Researcher: How does a small protein cover a patch of nonpolar side chains while also suiting the charged and polar groups around it? That is the problem at this largely helical site on a tyrosine-type recombinase/integrase from an unclassified Gilliamella.

The target sequence is: MPKIIKRLTDNQIKYSRAKDKNLYLRDGNGLVLIVRKNNIKNWAFKYTSPITNRENSMSLGSYPSVSLDEARSKRDEYIKLLKQKIDPQIYRNSEQQKQLDKQRTTFKYVMNEWYNSSYCKKLKPRTLLKKRQSLEKHIVPFIGNVPIQEITPIMVIELLKPLEQKKNSKHYTD

The starting minibinder is: MTEESRREISAILEKILWMMAYQVAGGDTDLAGEILEKLFEKYEIDADNVTIEQFKKVANRDTFEEALREL

This is the structural model for those sequences.
């Protein structure tokens, strides 16, 4: 039978003030609001790391920019990760890195830059369509999401081998 | 290989070479085109018939940086 735990209300958060020491207002299940002097209020998620078996604390942002409901949603997401033995701090760092990498220049992004370039505009419209269709058929499915810094000439040559080796069917002699 | 395959390979290789020019141009698409055209002129490469052999010879950063310096 679950115990009824008194959760935070928006009024408790809005009107809480720290004088000499930080106040720690708990919503349950690891969510804490740290009330600091000068009306500074920060969300934290306290948990035991499944990797180190030590207690960790993660910042979830500042109140009121991060609302109580948003903080609860983050806490619940991280509890789900903990049940999967995933450390939420490591997960969040990985997702932030993925977002930075997404802003990197992928092959597909650069090919759109090529399509709109003055170099490409010298081609007749039918020729341009055919060159784009060939790229989308043979290359983009394999390396379209790869950042262009990671594409090597050797990689390209390997991708082209099926086209280079295209020959008569089995039913024909040389 | 078939003539269709040869044209497809040429089109793909041209775009990879343009991508390499784009990198050296710092994302400036007009400069990338100028670099690539200079490179094709220097190595006598036909943009409509780029071969894998030609690609192996020129597909390196030093070649594109040299073409940029010669503009």
């Amino acid at each position: 039978m679950p115990k009824i735990i008194k959760r935070l209300t928006d009024n408790q958060i809005k009107y809480s003030r720290a004088k000499d020491k930080n106040l720690y207002l708990r919503d349950g299940n690891g969510l804490v609001l740290i009330v600091r002097k000068n009306n500074i209020k920060n969300w934290a998620f306290k948990y035991t790391s499944p990797i180190t078996n030590r207690e960790n604390s993660m910042s979830l942002g500042s109140y009121p920019s991060v609302s109580l409901d948003e903080a609860r949603s983050k806490r619940d997401e991280y509890i789900k990760l903990l049940k999967q033995k995933i450390d939420p701090q490591i997960y969040r760092n990985s997702e932030q890195q993925k977002q930075l990498d997404k802003q990197r220049t992928t092959f597909k992004y650069v090919m759109n830059e090529w399509y709109n370039s003055s170099y490409c505009k010298k081609l007749k419209p039918r020729t341009l369509l055919k060159k784009r269709q060939s790229l989308e058929k043979h290359i983009v499915p394999f390396i379209g999401n790869v950042p262009i810094q990671e594409i090597t000439p050797i990689m390209v040559i390997e991708l082209l081998k099926p086209l280079e080796q295209k020959k008569n069917s089995k039913h024909y002699t040389d | 290989m078939t003539e269709e395959s040869r044209r497809e390979i040429s089109a793909i290789l041209e775009k990879i070479l343009w991508m390499m020019a784009y990198q050296v141009a710092g994302g400036d698409t007009d400069l990338a085109g100028e670099i690539l055209e200079k490179l094709f002129e220097k190595y006598e490469i036909d943009a409509d018939n780029v071969t894998i052999e030609q690609f192996k010879k020129v597909a390196n950063r030093d070649t594109f940086e040299e073409a940029l310096r010669e503009l």

Modeller: All the structures here, and all gains or losses in binding, are computed rather than measured. Each variant comes from the best design so far, the parent sequence. The binder has 71 residues, so any residue numbered above that belongs to the target.

Researcher: Do tryptophan in place of Leu13 and leucine in place of Phe40 disrupt association with the target?

Modeller: Yes, predicted association is weaker. On helix 1, Trp13 reaches beyond the target's Leu160 to Val156 and Ile157, but the binder's Ile9, Ile52 and Phe55 lose contacts, suggesting crowding. Position 40, on helix 2, only grazes Tyr119 either way.

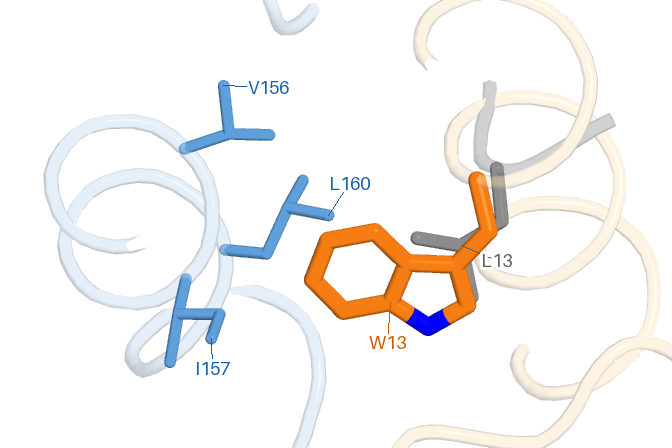
Tryptophan in place of Leu13 near Val156, Ile157 and Leu160, with the old side chain gray, the new orange and target residues blue. The close-ups each come from a single predicted structure, whose polar contacts are dashed; a bond that most other predictions lack is treated as absent in the text.

Researcher: Do glutamate in place of Gln23 and lysine in place of Glu37 weaken or strengthen the grip?

Modeller: They weaken the modelled grip. Position 23, on helix 1, still rests against Ile148. On helix 2, however, a salt bridge to Lys122 gives way to two neighboring positive charges, a plausible cost.

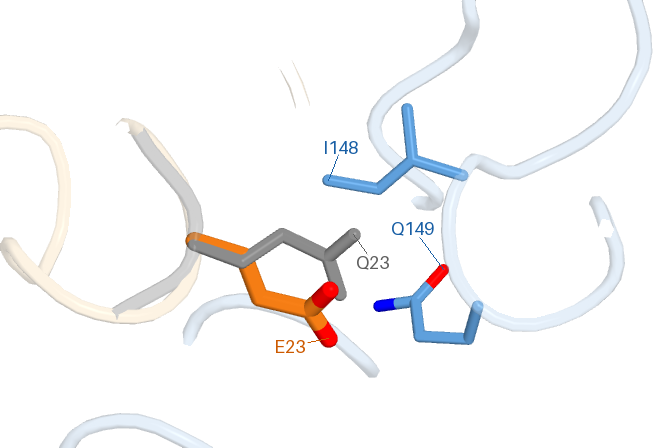
Glutamate in place of Gln23 near target Ile148 and Gln149, with the old binder overlaid on the new pose.

Researcher: With serine in place of Ala11 and aspartate in place of Gln23, is binding more or less avid?

Modeller: More avid, by prediction, and this becomes the parent sequence. On helix 1, Ser11 hydrogen-bonds to Lys131, which alanine hardly reached. Asp23 keeps Ile148 and adds a hydrogen bond to Gln149, while Glu8 gains one to Ser134. These bonds may outweigh some lost packing and Lys15 now lying near the like-charged Lys131, but neither change can be credited alone.

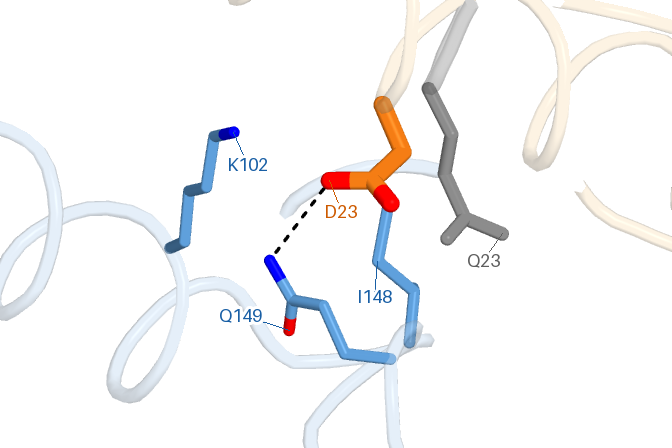
Aspartate in place of Gln23 near target Lys102, Ile148 and Gln149.

Researcher: Is association disrupted by phenylalanine in place of Met1 and tyrosine in place of Glu37?

Modeller: Yes, computed association falls. The terminal Met1 lies against Glu164, whereas phenylalanine finds no lasting partner. Tyr37 settles against Tyr119, which Glu37 only skims in this parent, apparently without compensating.

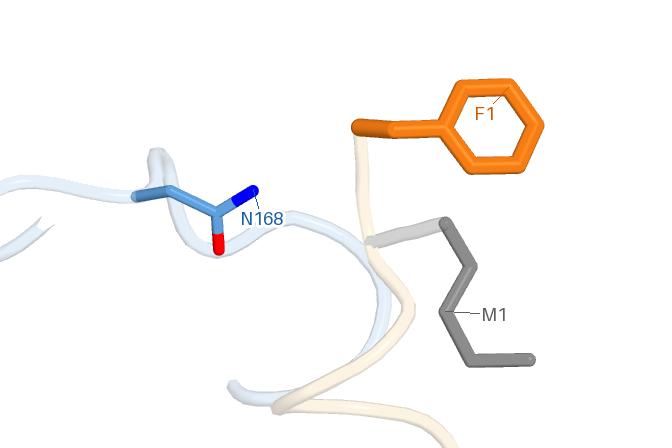
Phenylalanine in place of Met1, with target Asn168 and the old binder overlaid.

Researcher: What happens to the grip with threonine in place of Ser5 and tyrosine in place of Glu14?

Modeller: It is predicted to weaken greatly. Helix 1 loses hydrogen bonds from Ser5 to the Leu163 backbone, Glu14 to Tyr119 and Ser11 to Lys131. Thr5 touches Leu163 and Tyr14 meets Trp114, but this packing seems a poor substitute.

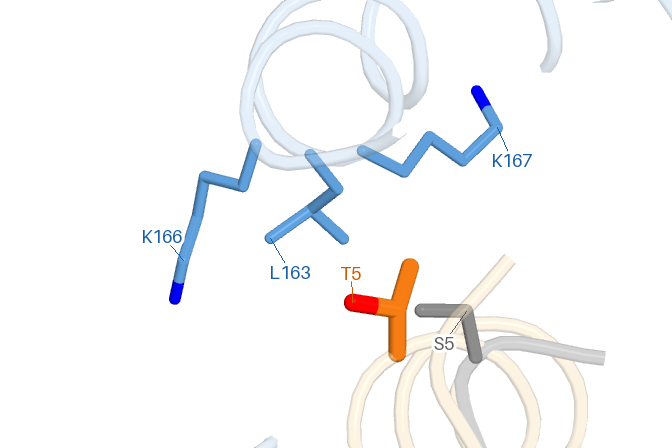
Threonine in place of Ser5 near target Leu163, Lys166 and Lys167.

Researcher: After methionine in place of Glu14 and alanine in place of Phe55, does it bind more or less avidly?

Modeller: Far less avidly, the prediction says. Met14 touches Tyr119 without the hydrogen bond. On helix 3, alanine gives up the ring that covered Pro153, Val156 and Ile157. Either loss could matter.

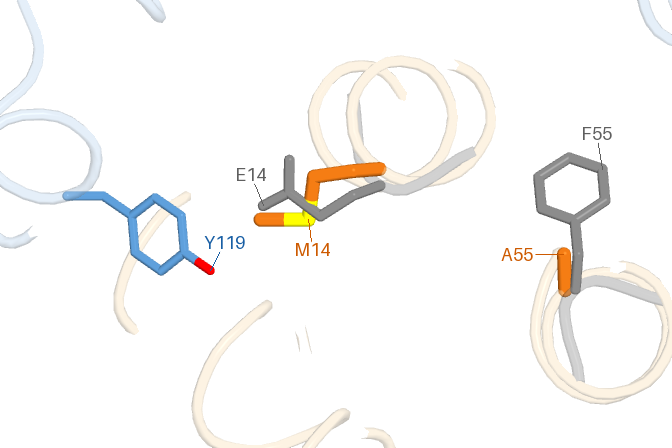
Methionine in place of Glu14 and alanine in place of Phe55, with target Tyr119 and the old binder overlaid.

Researcher: Do glutamine in place of Glu8 and leucine in place of Phe55 disrupt association?

Modeller: Yes, modelled association declines. Gln8, on helix 1, lies against Leu135 and Leu163 but lacks glutamate's hydrogen bonds to Ser134 and His138. Leu55 misses Val156. Even these similar side chains seem unable to do the same jobs.

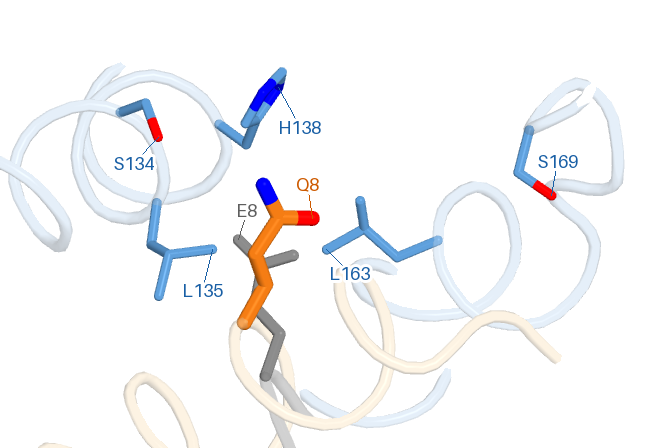
Glutamine in place of Glu8 near target Ser134, Leu135, His138 and Leu163.

Researcher: Is the grip weaker or stronger with asparagine in place of Leu13 and tyrosine in place of Phe55?

Modeller: Much weaker, as computed. Asn13 scarcely reaches Leu160, and Tyr55 keeps Val156 but loses Pro153 and Ile157. Both bring polar groups to a nonpolar surface, which probably offers little in return for shedding their water.

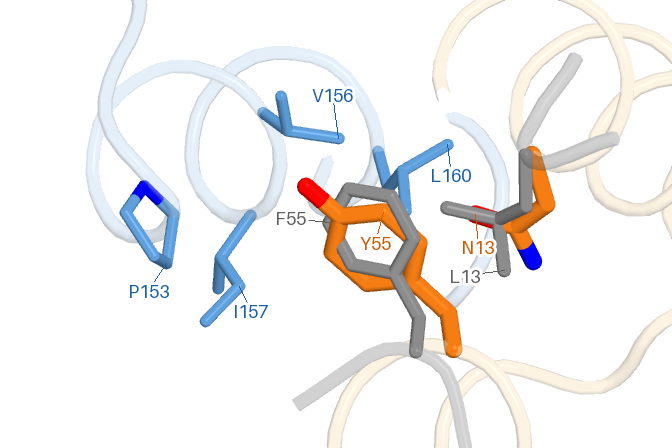
Asparagine in place of Leu13 and tyrosine in place of Phe55 near target Pro153, Val156, Ile157 and Leu160.

Researcher: How avid is binding with leucine in place of Glu8 and arginine in place of Lys15?

Modeller: It is expected to be far less avid. Leu8 touches His138 and Leu163, but its side chain cannot hydrogen-bond. Arg15, on helix 1, keeps lysine's contacts with Trp114, Lys131 and Leu135, and still puts positive charge beside Lys131. The lost bonds are the more visible suspect.

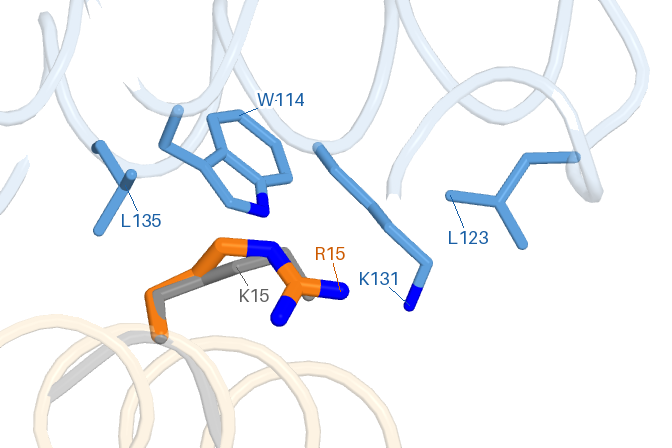
Arginine in place of Lys15 near target Trp114, Lys131 and Leu135, with the old binder overlaid.

Researcher: Does association suffer with arginine in place of Glu8 and methionine in place of Leu36?

Modeller: Yes, it is predicted to suffer. Arg8 reverses the charge and keeps only Leu163, giving up the bonds to Ser134 and His138. On helix 2, Met36 engages Tyr119 more than leucine did, but Glu14 loses its packing there.

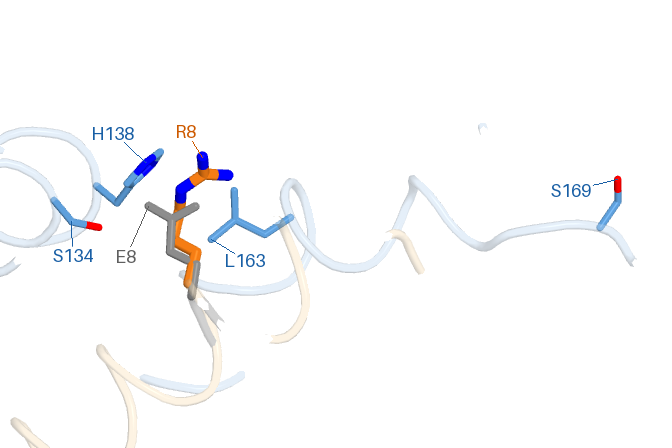
Arginine in place of Glu8 near target Ser134, His138 and Leu163.

Researcher: Do tyrosine in place of Met1 and asparagine in place of Leu36 loosen or tighten the grip?

Modeller: They loosen the predicted grip sharply. Tyr1 retains Glu164, and Asn36 gains a hydrogen bond to Tyr119 while Glu14 stops packing against that ring. The contacts do not explain so large a drop.

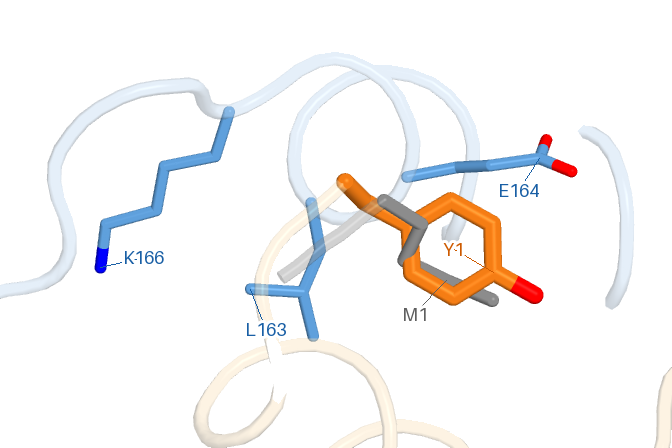
Tyrosine in place of Met1 near target Leu163, Glu164 and Lys166.

Researcher: With lysine in place of Met1 and leucine in place of Glu8, is binding more or less avid?

Modeller: Less avid, as modelled. Lys1 makes no steady contact, despite the opposite charge on Glu164. Leu8 again forfeits glutamate's hydrogen bonds, and Ile12 loses Leu135 and His138, suggesting that helix 1 sits less snugly.

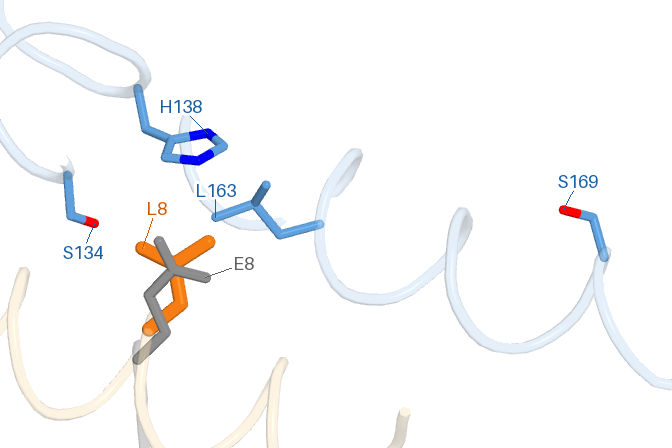
Leucine in place of Glu8 near target Ser134, His138 and Leu163.

Researcher: Do glutamate in place of Asp30 and asparagine in place of Glu37 disrupt association?

Modeller: No, predicted association is about the same, and the parent sequence stays. On helix 2, either acid at position 30 hydrogen-bonds to Ser118, while position 37 remains at the fringe of the interface.

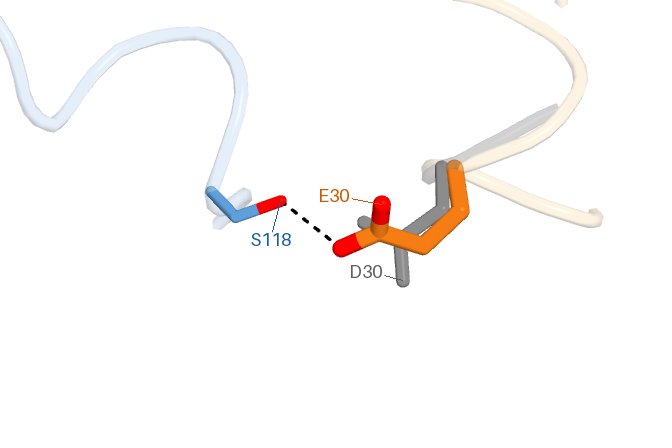
Glutamate in place of Asp30 near target Ser118.

Researcher: Do glutamate in place of Asp23 and arginine in place of Lys56 weaken or strengthen the grip?

Modeller: Neither, the computed grip is essentially unchanged, so they are not kept. Glu23 still touches Ile148 and Gln149 but loses the hydrogen bond, perhaps offset by added packing from Trp18 and Met19. On helix 3, Arg56 rests on Ile157 as lysine did.

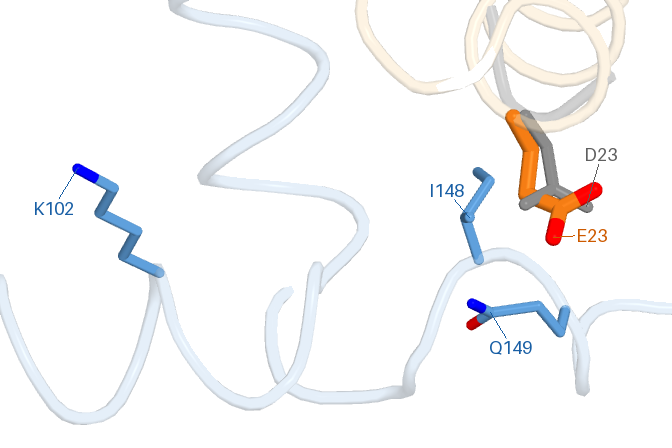
Glutamate in place of Asp23 near target Lys102, Ile148 and Gln149.

Researcher: After alanine in place of Leu13 and tyrosine in place of Lys56, does it bind more or less avidly?

Modeller: Less avidly, by prediction. Tyr56 preserves the Ile157 contact, but Ala13 hardly reaches Leu160. The missing nonpolar bulk is a likely cause.

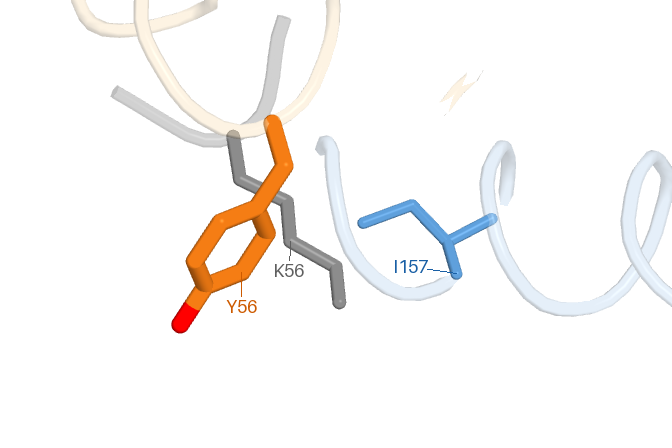
Tyrosine in place of Lys56 near target Ile157.

Researcher: Is association disrupted by arginine in place of Glu8 and isoleucine in place of Thr29?

Modeller: Yes, severely in the model. Arg8 only brushes His138, while Ser11 loses its bond to Lys131 and Ile12 loses packing. On helix 2, Ile29 keeps Ser117 and adds Glu113, which apparently cannot make up for the losses along helix 1.

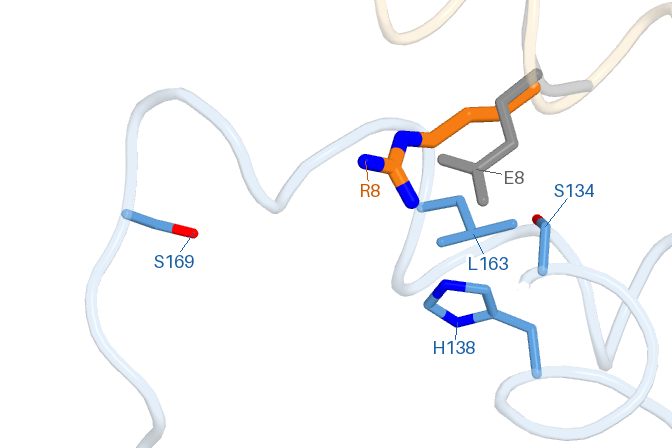
Arginine in place of Glu8, with target Ser134, His138 and Leu163.

Researcher: Do alanine in place of Lys15 and phenylalanine in place of Met20 weaken or strengthen the grip?

Modeller: They strengthen the predicted grip, and both enter the parent sequence. Ala15 still touches Trp114 and Leu135 but removes the positive charge beside Lys131, which now forms a salt bridge with Glu14. Further along helix 1, Phe20 covers Ile148 and Ile151, where methionine had no steady partner. Charge relief and new packing may both help, though their shares cannot be separated.

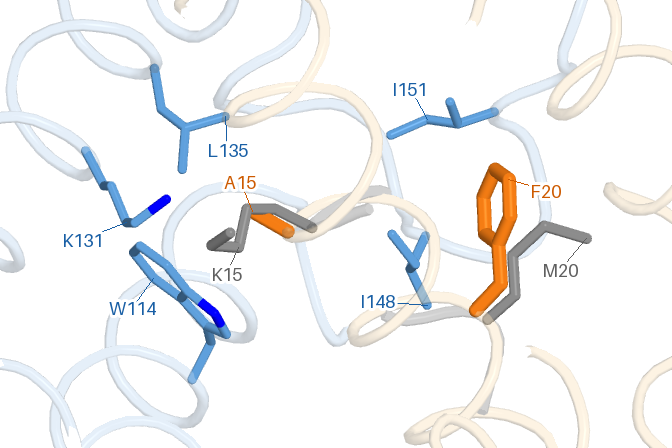
Alanine in place of Lys15 and phenylalanine in place of Met20 near target Trp114, Lys131, Leu135, Ile148 and Ile151.

Researcher: Which design is best overall?

Modeller: That variant, carrying Ser11, Ala15, Phe20 and Asp23, is predicted to bind far better than the starting design.

Its sequence is: MTEESRREISSILEAILWMFAYDVAGGDTDLAGEILEKLFEKYEIDADNVTIEQFKKVANRDTFEEALREL

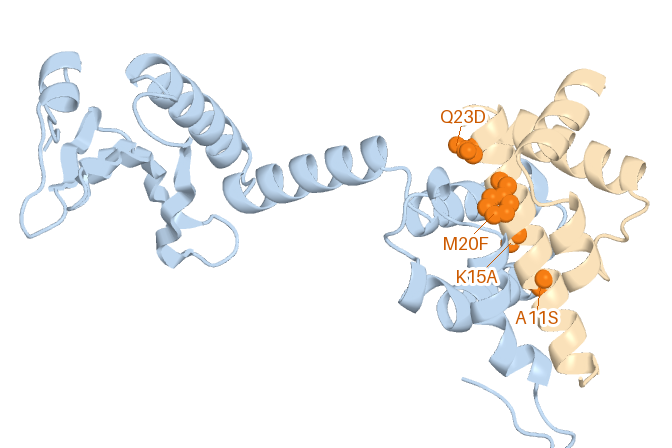
The final complex, with the target pale blue, the binder pale orange and side chains that differ from the start as orange spheres.

Researcher: What does this target want from a binder?

Modeller: The predictions favor a nonpolar face on helix 1. Ile12, Leu13 and Ile16 cover the target's Ile139, Val156 and Leu160, Trp18 meets Trp114 and Tyr119, and Met19 and Phe20 reach Ile148. From helix 3, Phe55 covers Pro153, Val156 and Ile157. Of these, positions 12, 16, 18 and 19 are never varied, so their roles rest on modelled contacts alone.

Around that face, they favor matched polar groups: Glu8 for Ser134 and His138, Glu14 for Tyr119 and Lys131, small hydroxyl side chains at 5 and 11, and acids at 23 and 30, where either length serves. Position 15 appears best small and uncharged.

They disfavor replacing Glu8, Glu14 or Phe55, making Leu13 much larger, smaller or polar, and placing positive charge beside the target's Lys122 or Lys131. Because the changes come in pairs, each single-position preference remains an inference.